Designing a minibinder for a DUF2218 domain-containing protein from Kutzneria

Target sequence: MAEPVRMESTREVVVSVPVYDAVRGLSRTWPANYRLSFDVTAHGEVVIRGDKAGLRGLAVQLLALAEQDVPERFHHRIDDFMLEVERGSLPVRIEQAG

Starting binder, 86 residues: MNKYHKAFVDEAVFKIAIRQNVTGLKDLPPELKKRMTEYVIEHFVGNFPELDEEESAIGVIEYVNEIVKEVFPDPELLKKFAKKYQ

In silico complex, binder last:
């Protein structure tokens, strides 16, 4: 019945993600206290850095964009001009491409 | 613009004002106001992709101008919006 051999350790995570609505758009909910930043190294490597709350907050945003109700061309622009990431964070555009 | 559009714009302007350490919007440097408006348009268009982009841009420009004149001189309103959306 079960497959006991060679099981990899996994964890289920339950999160509530905002739901897209053509009238309301998609709500952007971040935890009250977090750190998140984006960088690109001299060799072109993308670095996504954050504390646990920041990484979880980003994961929620990504999961929300992955839902079937989110239309093509929906995008989420994140940079340090607005209070969402640390100062000096490079701009990122996350798009739902279909 | 409906109330959800206005709330979205309110939140974006609010988060920009906090990040840019702005306590009063009537004395904003013109370049900062322009950059704020352009930034909010891009965010709005991305969050409401089913709306016409030109109409969205016009609506955002008009509403941001309204907010800058009337809302952000009041630190208590800024505090309320920050609490509501964070």

The target site comprises a strand around F74 to R77 and several loops. The binder's first two helices surround target F81, M82 and L83, its second helix also meets the strand, and the following loop reaches target Y20, R24 and P71. All structures and binding effects here come from computation, not measurement. Each trial makes one replacement in the incumbent, the best design so far.

Q: Would ordering F48Y give me a better binder than I have now?

A: No, a worse one is predicted. Like phenylalanine, tyrosine in this binder loop rests against target R24 and G25, and it adds a hydrogen bond to the R24 backbone. Elsewhere, binder K15 and Q20 lose hydrogen bonds to the target backbone, which may outweigh that gain.

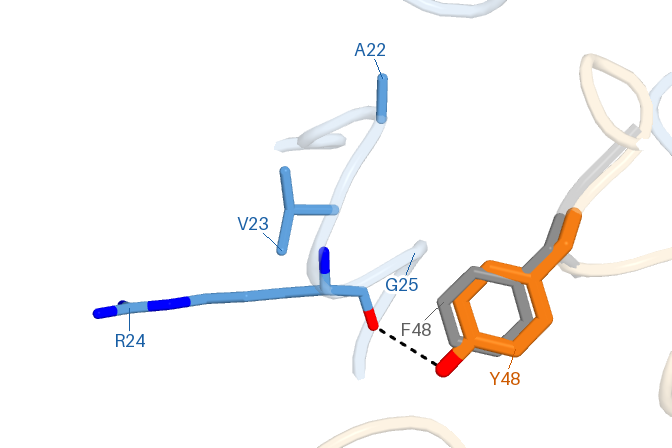
F48Y beside target R24 and G25, with the old side chain gray, the new one orange and target residues blue. These views use one predicted model apiece and draw its polar contacts as dashes; some don't hold up in repeat predictions, and the text doesn't count them.

Q: How does E50K compare with the incumbent in affinity?

A: It is predicted to fall far short. Binder loop residue E50 hydrogen-bonds to target Y20 and touches P71, whereas the lysine variant cannot be placed reliably. Lysine reverses the charge and cannot accept a hydrogen bond from Y20, a plausible cause.

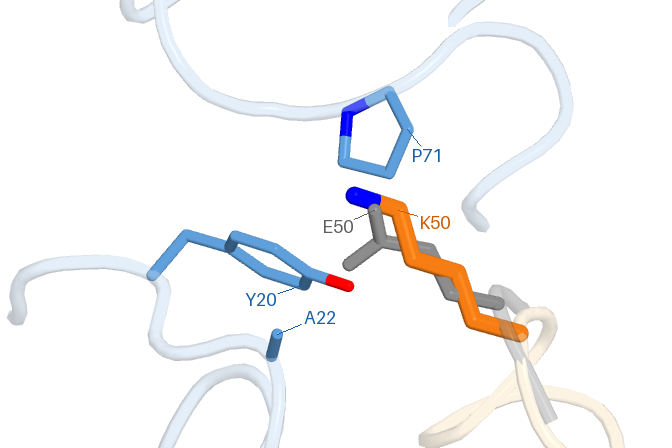
E50K with target Y20, A22 and P71.

Q: What effect does E50D have on affinity?

A: No discernible effect is predicted, so E50 stays. The shorter aspartate loses contact with target P71 but still bonds to target Y20, suggesting that the carboxylate matters more than its reach.

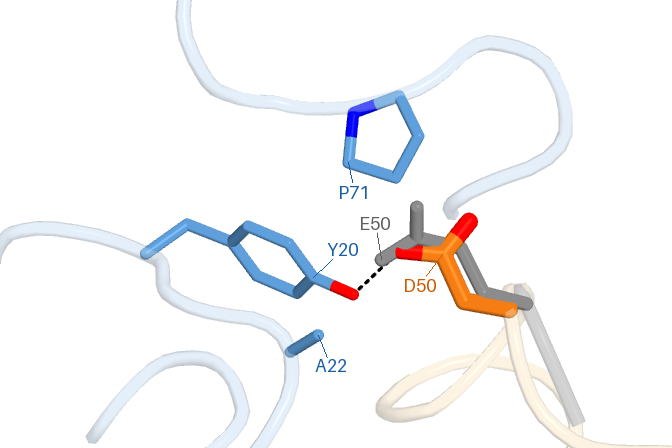
E50D with target Y20, A22 and P71.

Q: How does binding shift, if at all, with R19H?

A: Predicted binding shifts downward. From the binder's first helix, R19 lies along target F81, M82, L83 and R87 and hydrogen-bonds to the backbone of D80 and V85. Histidine keeps only the L83 contact and a backbone bond to R87, probably because it is too short to span this loop.

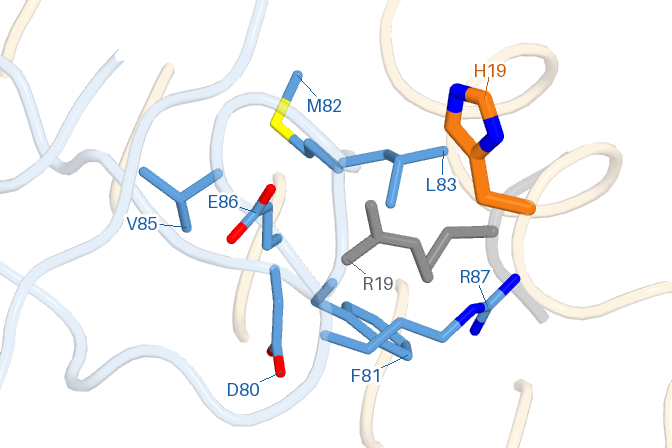
R19H with the target loop from D80 to R87.

Q: Would H43R give me a better binder?

A: Yes, a better one is predicted, and it becomes the incumbent. On the binder's second helix, histidine leans on target R77 and bonds to its backbone. Arginine gives up that packing but reaches target M82 and forms a salt bridge with E84, despite the positive target R28 nearby. The added reach to M82 may be what helps.

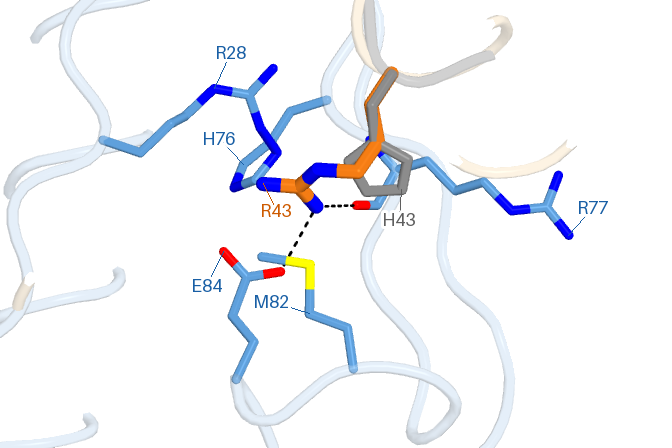
H43R with target R28, R77, M82 and E84.

Q: How does F48M compare with the incumbent?

A: Its computed affinity falls far short. The binder's F48 ring lies against target R24 and G25, and with methionine no dependable arrangement of the complex emerges. A flexible chain may be a poor substitute for a flat ring against this loop.

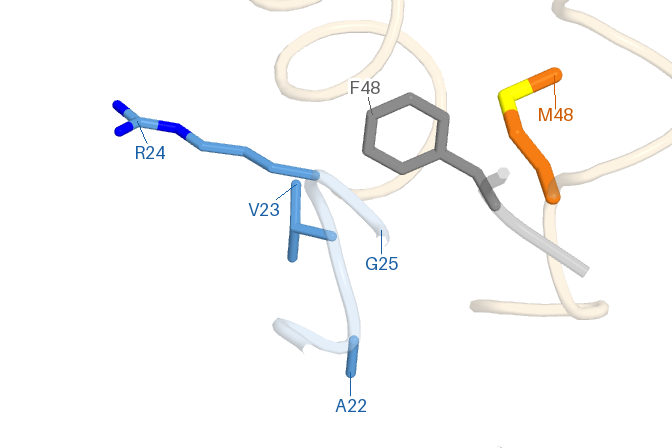
F48M with target A22 through G25.

Q: What does A12L do to affinity?

A: Predicted affinity decreases sharply. In the incumbent, first-helix A12 sits against target M82. Leucine, though larger, only grazes it, and binder K15 loses its hold on target L83. The extra bulk may keep the helix from seating closely.

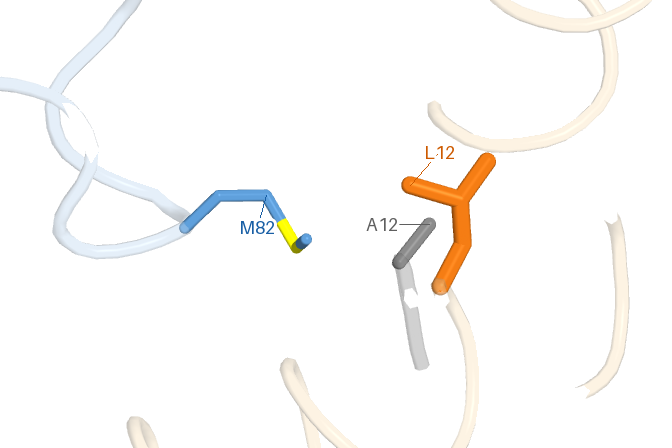
A12L with target M82.

Q: Does binding shift with N21Q?

A: It is predicted to shift downward. Binder loop residue N21 only brushes target R87, and glutamine makes no lasting contact. Binder Y4 also loses its hydrogen bond to target R24, but the local contacts do not clearly explain the result.

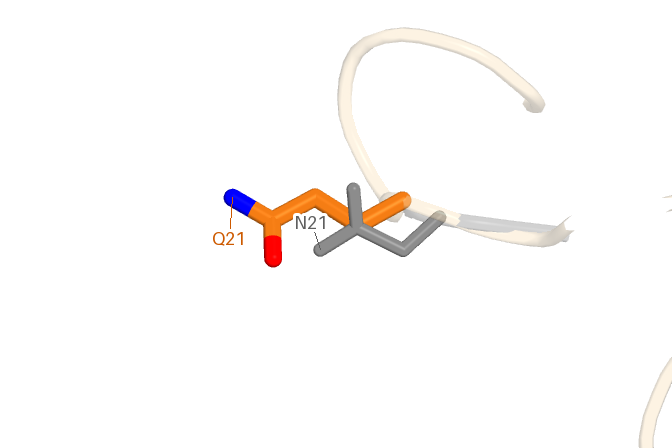
N21Q, with the old binder laid onto the new pose and no target residue close enough to draw.

Q: Would ordering R19I improve on my current binder?

A: No, it is expected to bind worse. Isoleucine keeps hydrophobic contact with target M82 and L83, but loses F81 and cannot make arginine's hydrogen bonds to the D80 and V85 backbone. Nonpolar contact alone appears insufficient here.

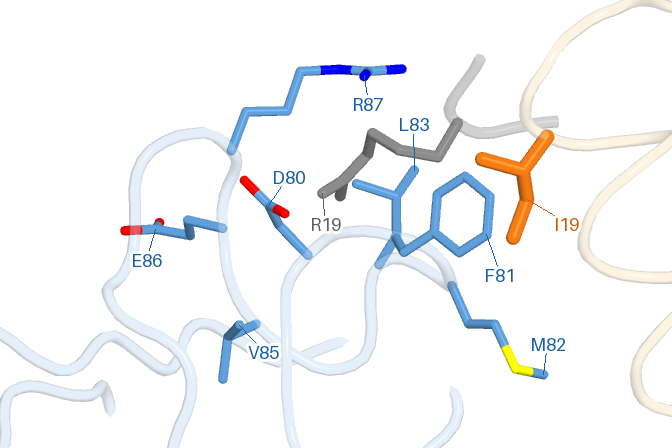
R19I with the target loop from D80 to R87.

Q: How does R35T measure up to the incumbent?

A: Its predicted affinity falls far short. R35, on the binder's second helix, lies against target F81, while threonine makes no sustained contact. Binder Q20 also loses its bond to the F81 backbone. Arginine's long chain probably helps enclose the ring.

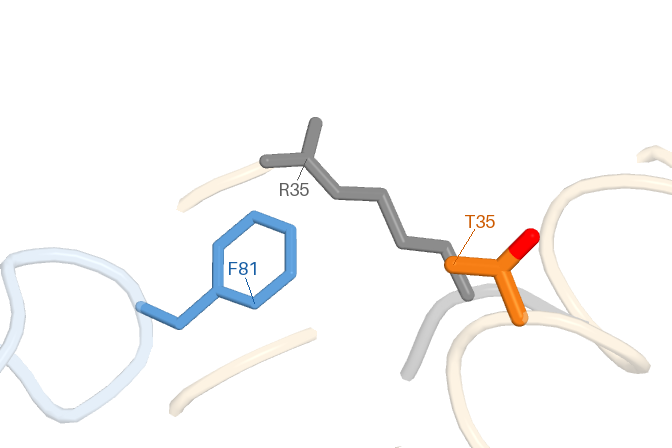
R35T with target F81.

Q: What is the effect of K15P on affinity?

A: Computed affinity decreases greatly. Binder K15 touches target M82 and L83 and forms a backbone-to-backbone hydrogen bond with L83. Proline retains only a glancing contact with M82, and binder I18 loses target L83 too. Lacking an amide hydrogen, proline may distort the first helix.

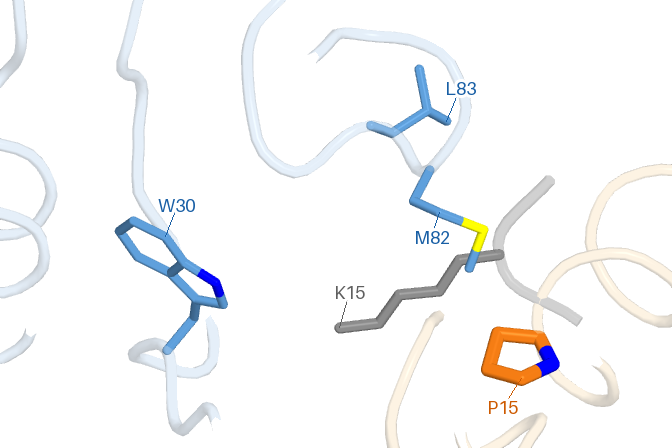
K15P with target W30, M82 and L83.

Q: Which way, if either, does K15L move binding?

A: The predicted shift is downward. Leucine suits a helix and preserves the contacts with target M82 and L83, yet the backbone bond to L83 disappears. The side chain may influence how the two backbones line up.

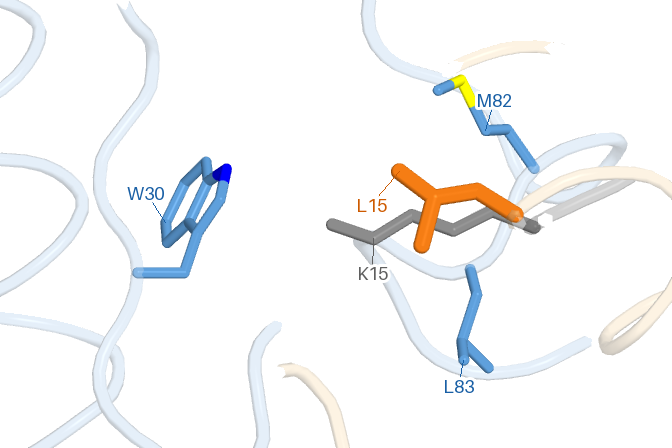
K15L with target W30, M82 and L83.

Q: Would R43L give me a better binder?

A: No, an equivalent one is predicted, so R43 stays. Leucine touches target R77 and M82, giving up the E84 salt bridge and the R77 backbone bond while removing a positive charge near target R28. The salt bridge thus seems dispensable. Both leucine and arginine reach M82, which the original histidine does not.

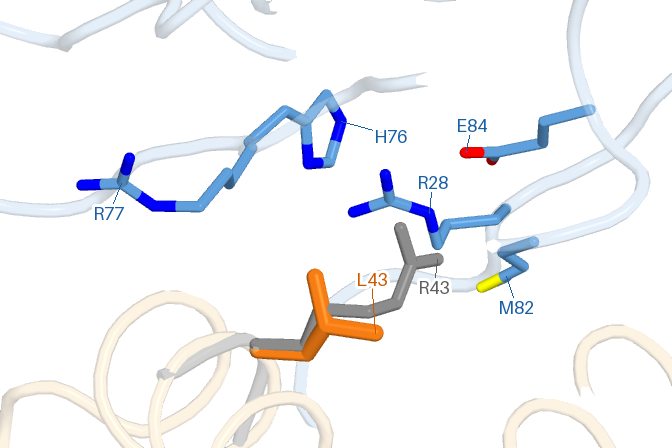
R43L with target R28, R77, M82 and E84.

Q: How does R35Y compare with the incumbent?

A: Its modelled affinity falls far short. Tyrosine could in principle stack on target F81, but it loses arginine's contact there and finds no other partner. As with threonine, leaving that side of F81 uncovered may be the cost.

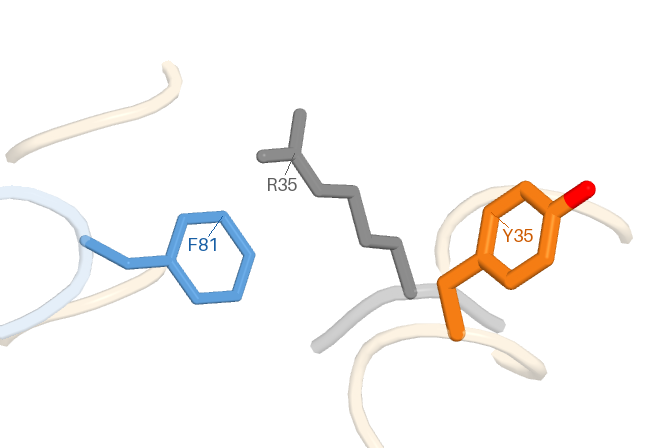
R35Y with target F81.

Q: How does R19Q affect affinity?

A: Predicted affinity decreases steeply. Glutamine touches target M82 and L83 and bonds to the M82 backbone, but loses arginine's links to target D80, F81, V85 and R87. A shorter polar chain apparently cannot reproduce that network.

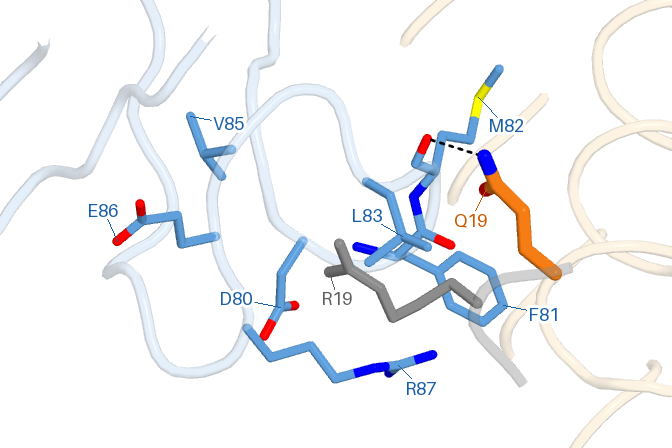
R19Q with the target loop from D80 to R87.

Q: How does binding shift, if at all, with K33L?

A: Predicted binding shifts strongly upward, and this variant, which retains H43R, becomes the incumbent. Neither lysine nor leucine at this second-helix position keeps contact with the target, so the contacts do not explain the gain. Leucine might stabilize the binder's own fold near L32 and R35, both of which meet target F81.

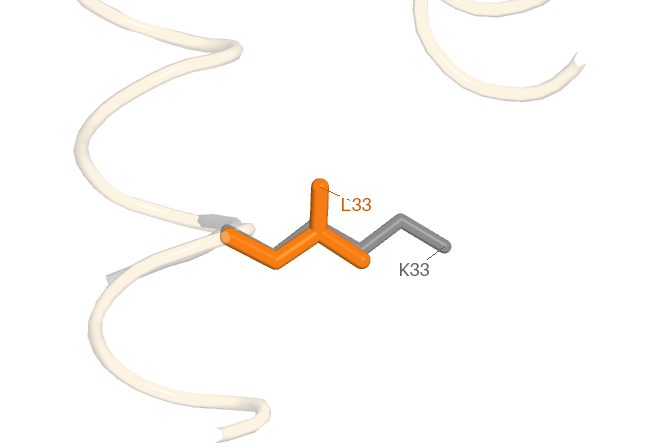
K33L, with no target residue close enough to draw.

Q: Would ordering P49Y get me a better binder?

A: No, a far worse one is predicted. Binder P49 nestles against target P71, R73 and F74, while the tyrosine variant's placement is uncertain. Compact, rigid proline may shape the binder loop to fit where a large ring cannot.

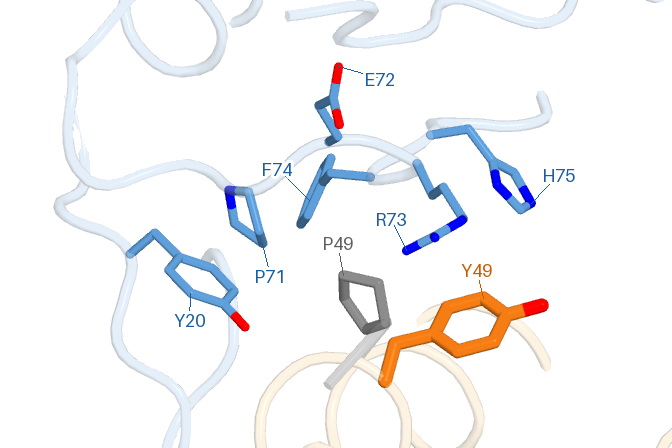
P49Y, laid onto the earlier design's pose, with target P71, R73 and F74.

Q: Where does I16L stand against the incumbent?

A: Its predicted affinity falls far short. Both isomers touch target F81 and M82 from the first helix, but with leucine, binder N2, K15 and E42 lose hydrogen bonds to target V23, L83 and H75, respectively. Moving the side chain's branch may alter how the whole binder sits.

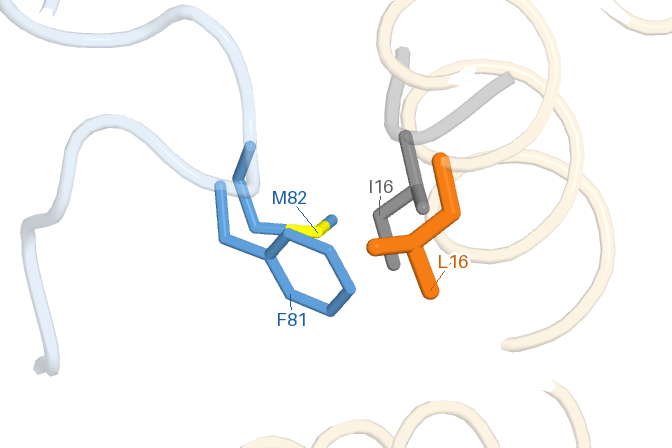
I16L with target F81 and M82.

Q: What effect does E50Y have on affinity?

A: A large decrease is predicted. Tyrosine leaves target Y20 and P71 to lie against A22 and bond to its backbone. Neighboring binder loop residues gain contacts, but binder K15 loses target L83. The new arrangement apparently cannot make up for the missing carboxylate at target Y20.

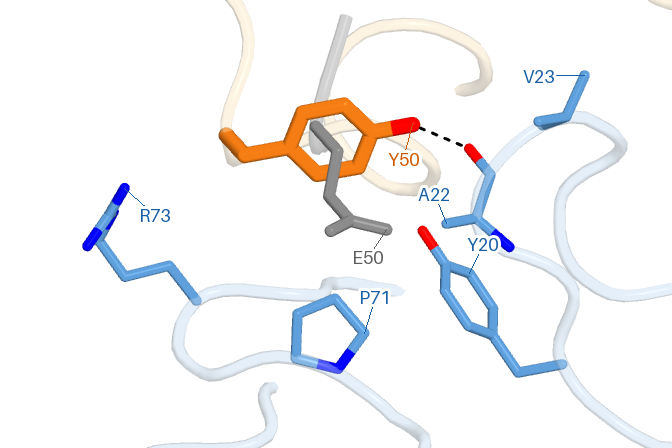
E50Y with target Y20, A22 and P71.

The best design overall carries H43R and K33L. It is predicted to bind far better than the starting binder, and its interface is modelled with confidence.

Final sequence: MNKYHKAFVDEAVFKIAIRQNVTGLKDLPPELLKRMTEYVIERFVGNFPELDEEESAIGVIEYVNEIVKEVFPDPELLKKFAKKYQ

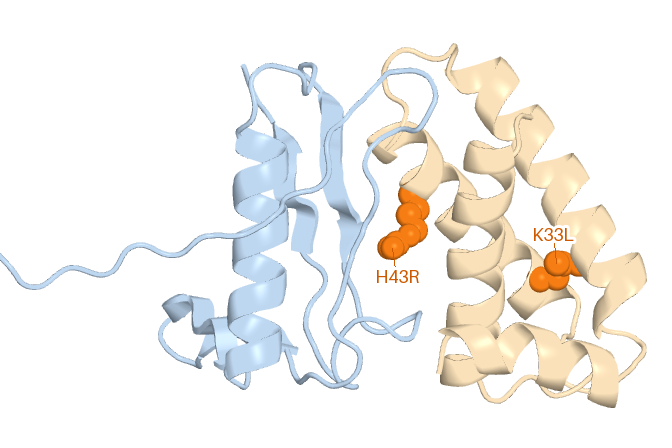
The final complex, with the target pale blue, the binder pale orange and the side chains from H43R and K33L as orange spheres.

The predictions favor a binder that closely surrounds target F81, M82 and L83. On the binder's first helix, that means small A12, beta-branched I16, K15 with its backbone bond to the target, and R19, whose length and hydrogen-bond donors span the target loop. On the second helix, they favor long R35 against target F81, and arginine or leucine at position 43 reaching target M82. Away from the interface, they prefer leucine to lysine at binder position 33.

In the binder loop, the predictions favor phenylalanine at 48 against target R24 and G25, proline at 49 against target P71 and F74, and an acidic residue at 50 to bond with target Y20. They argue against added bulk at binder positions 12 and 49, proline at 15, shorter substitutes for R19 or R35, and loss of the acid at 50. Even the conservative replacements I16L and F48Y are predicted to weaken binding.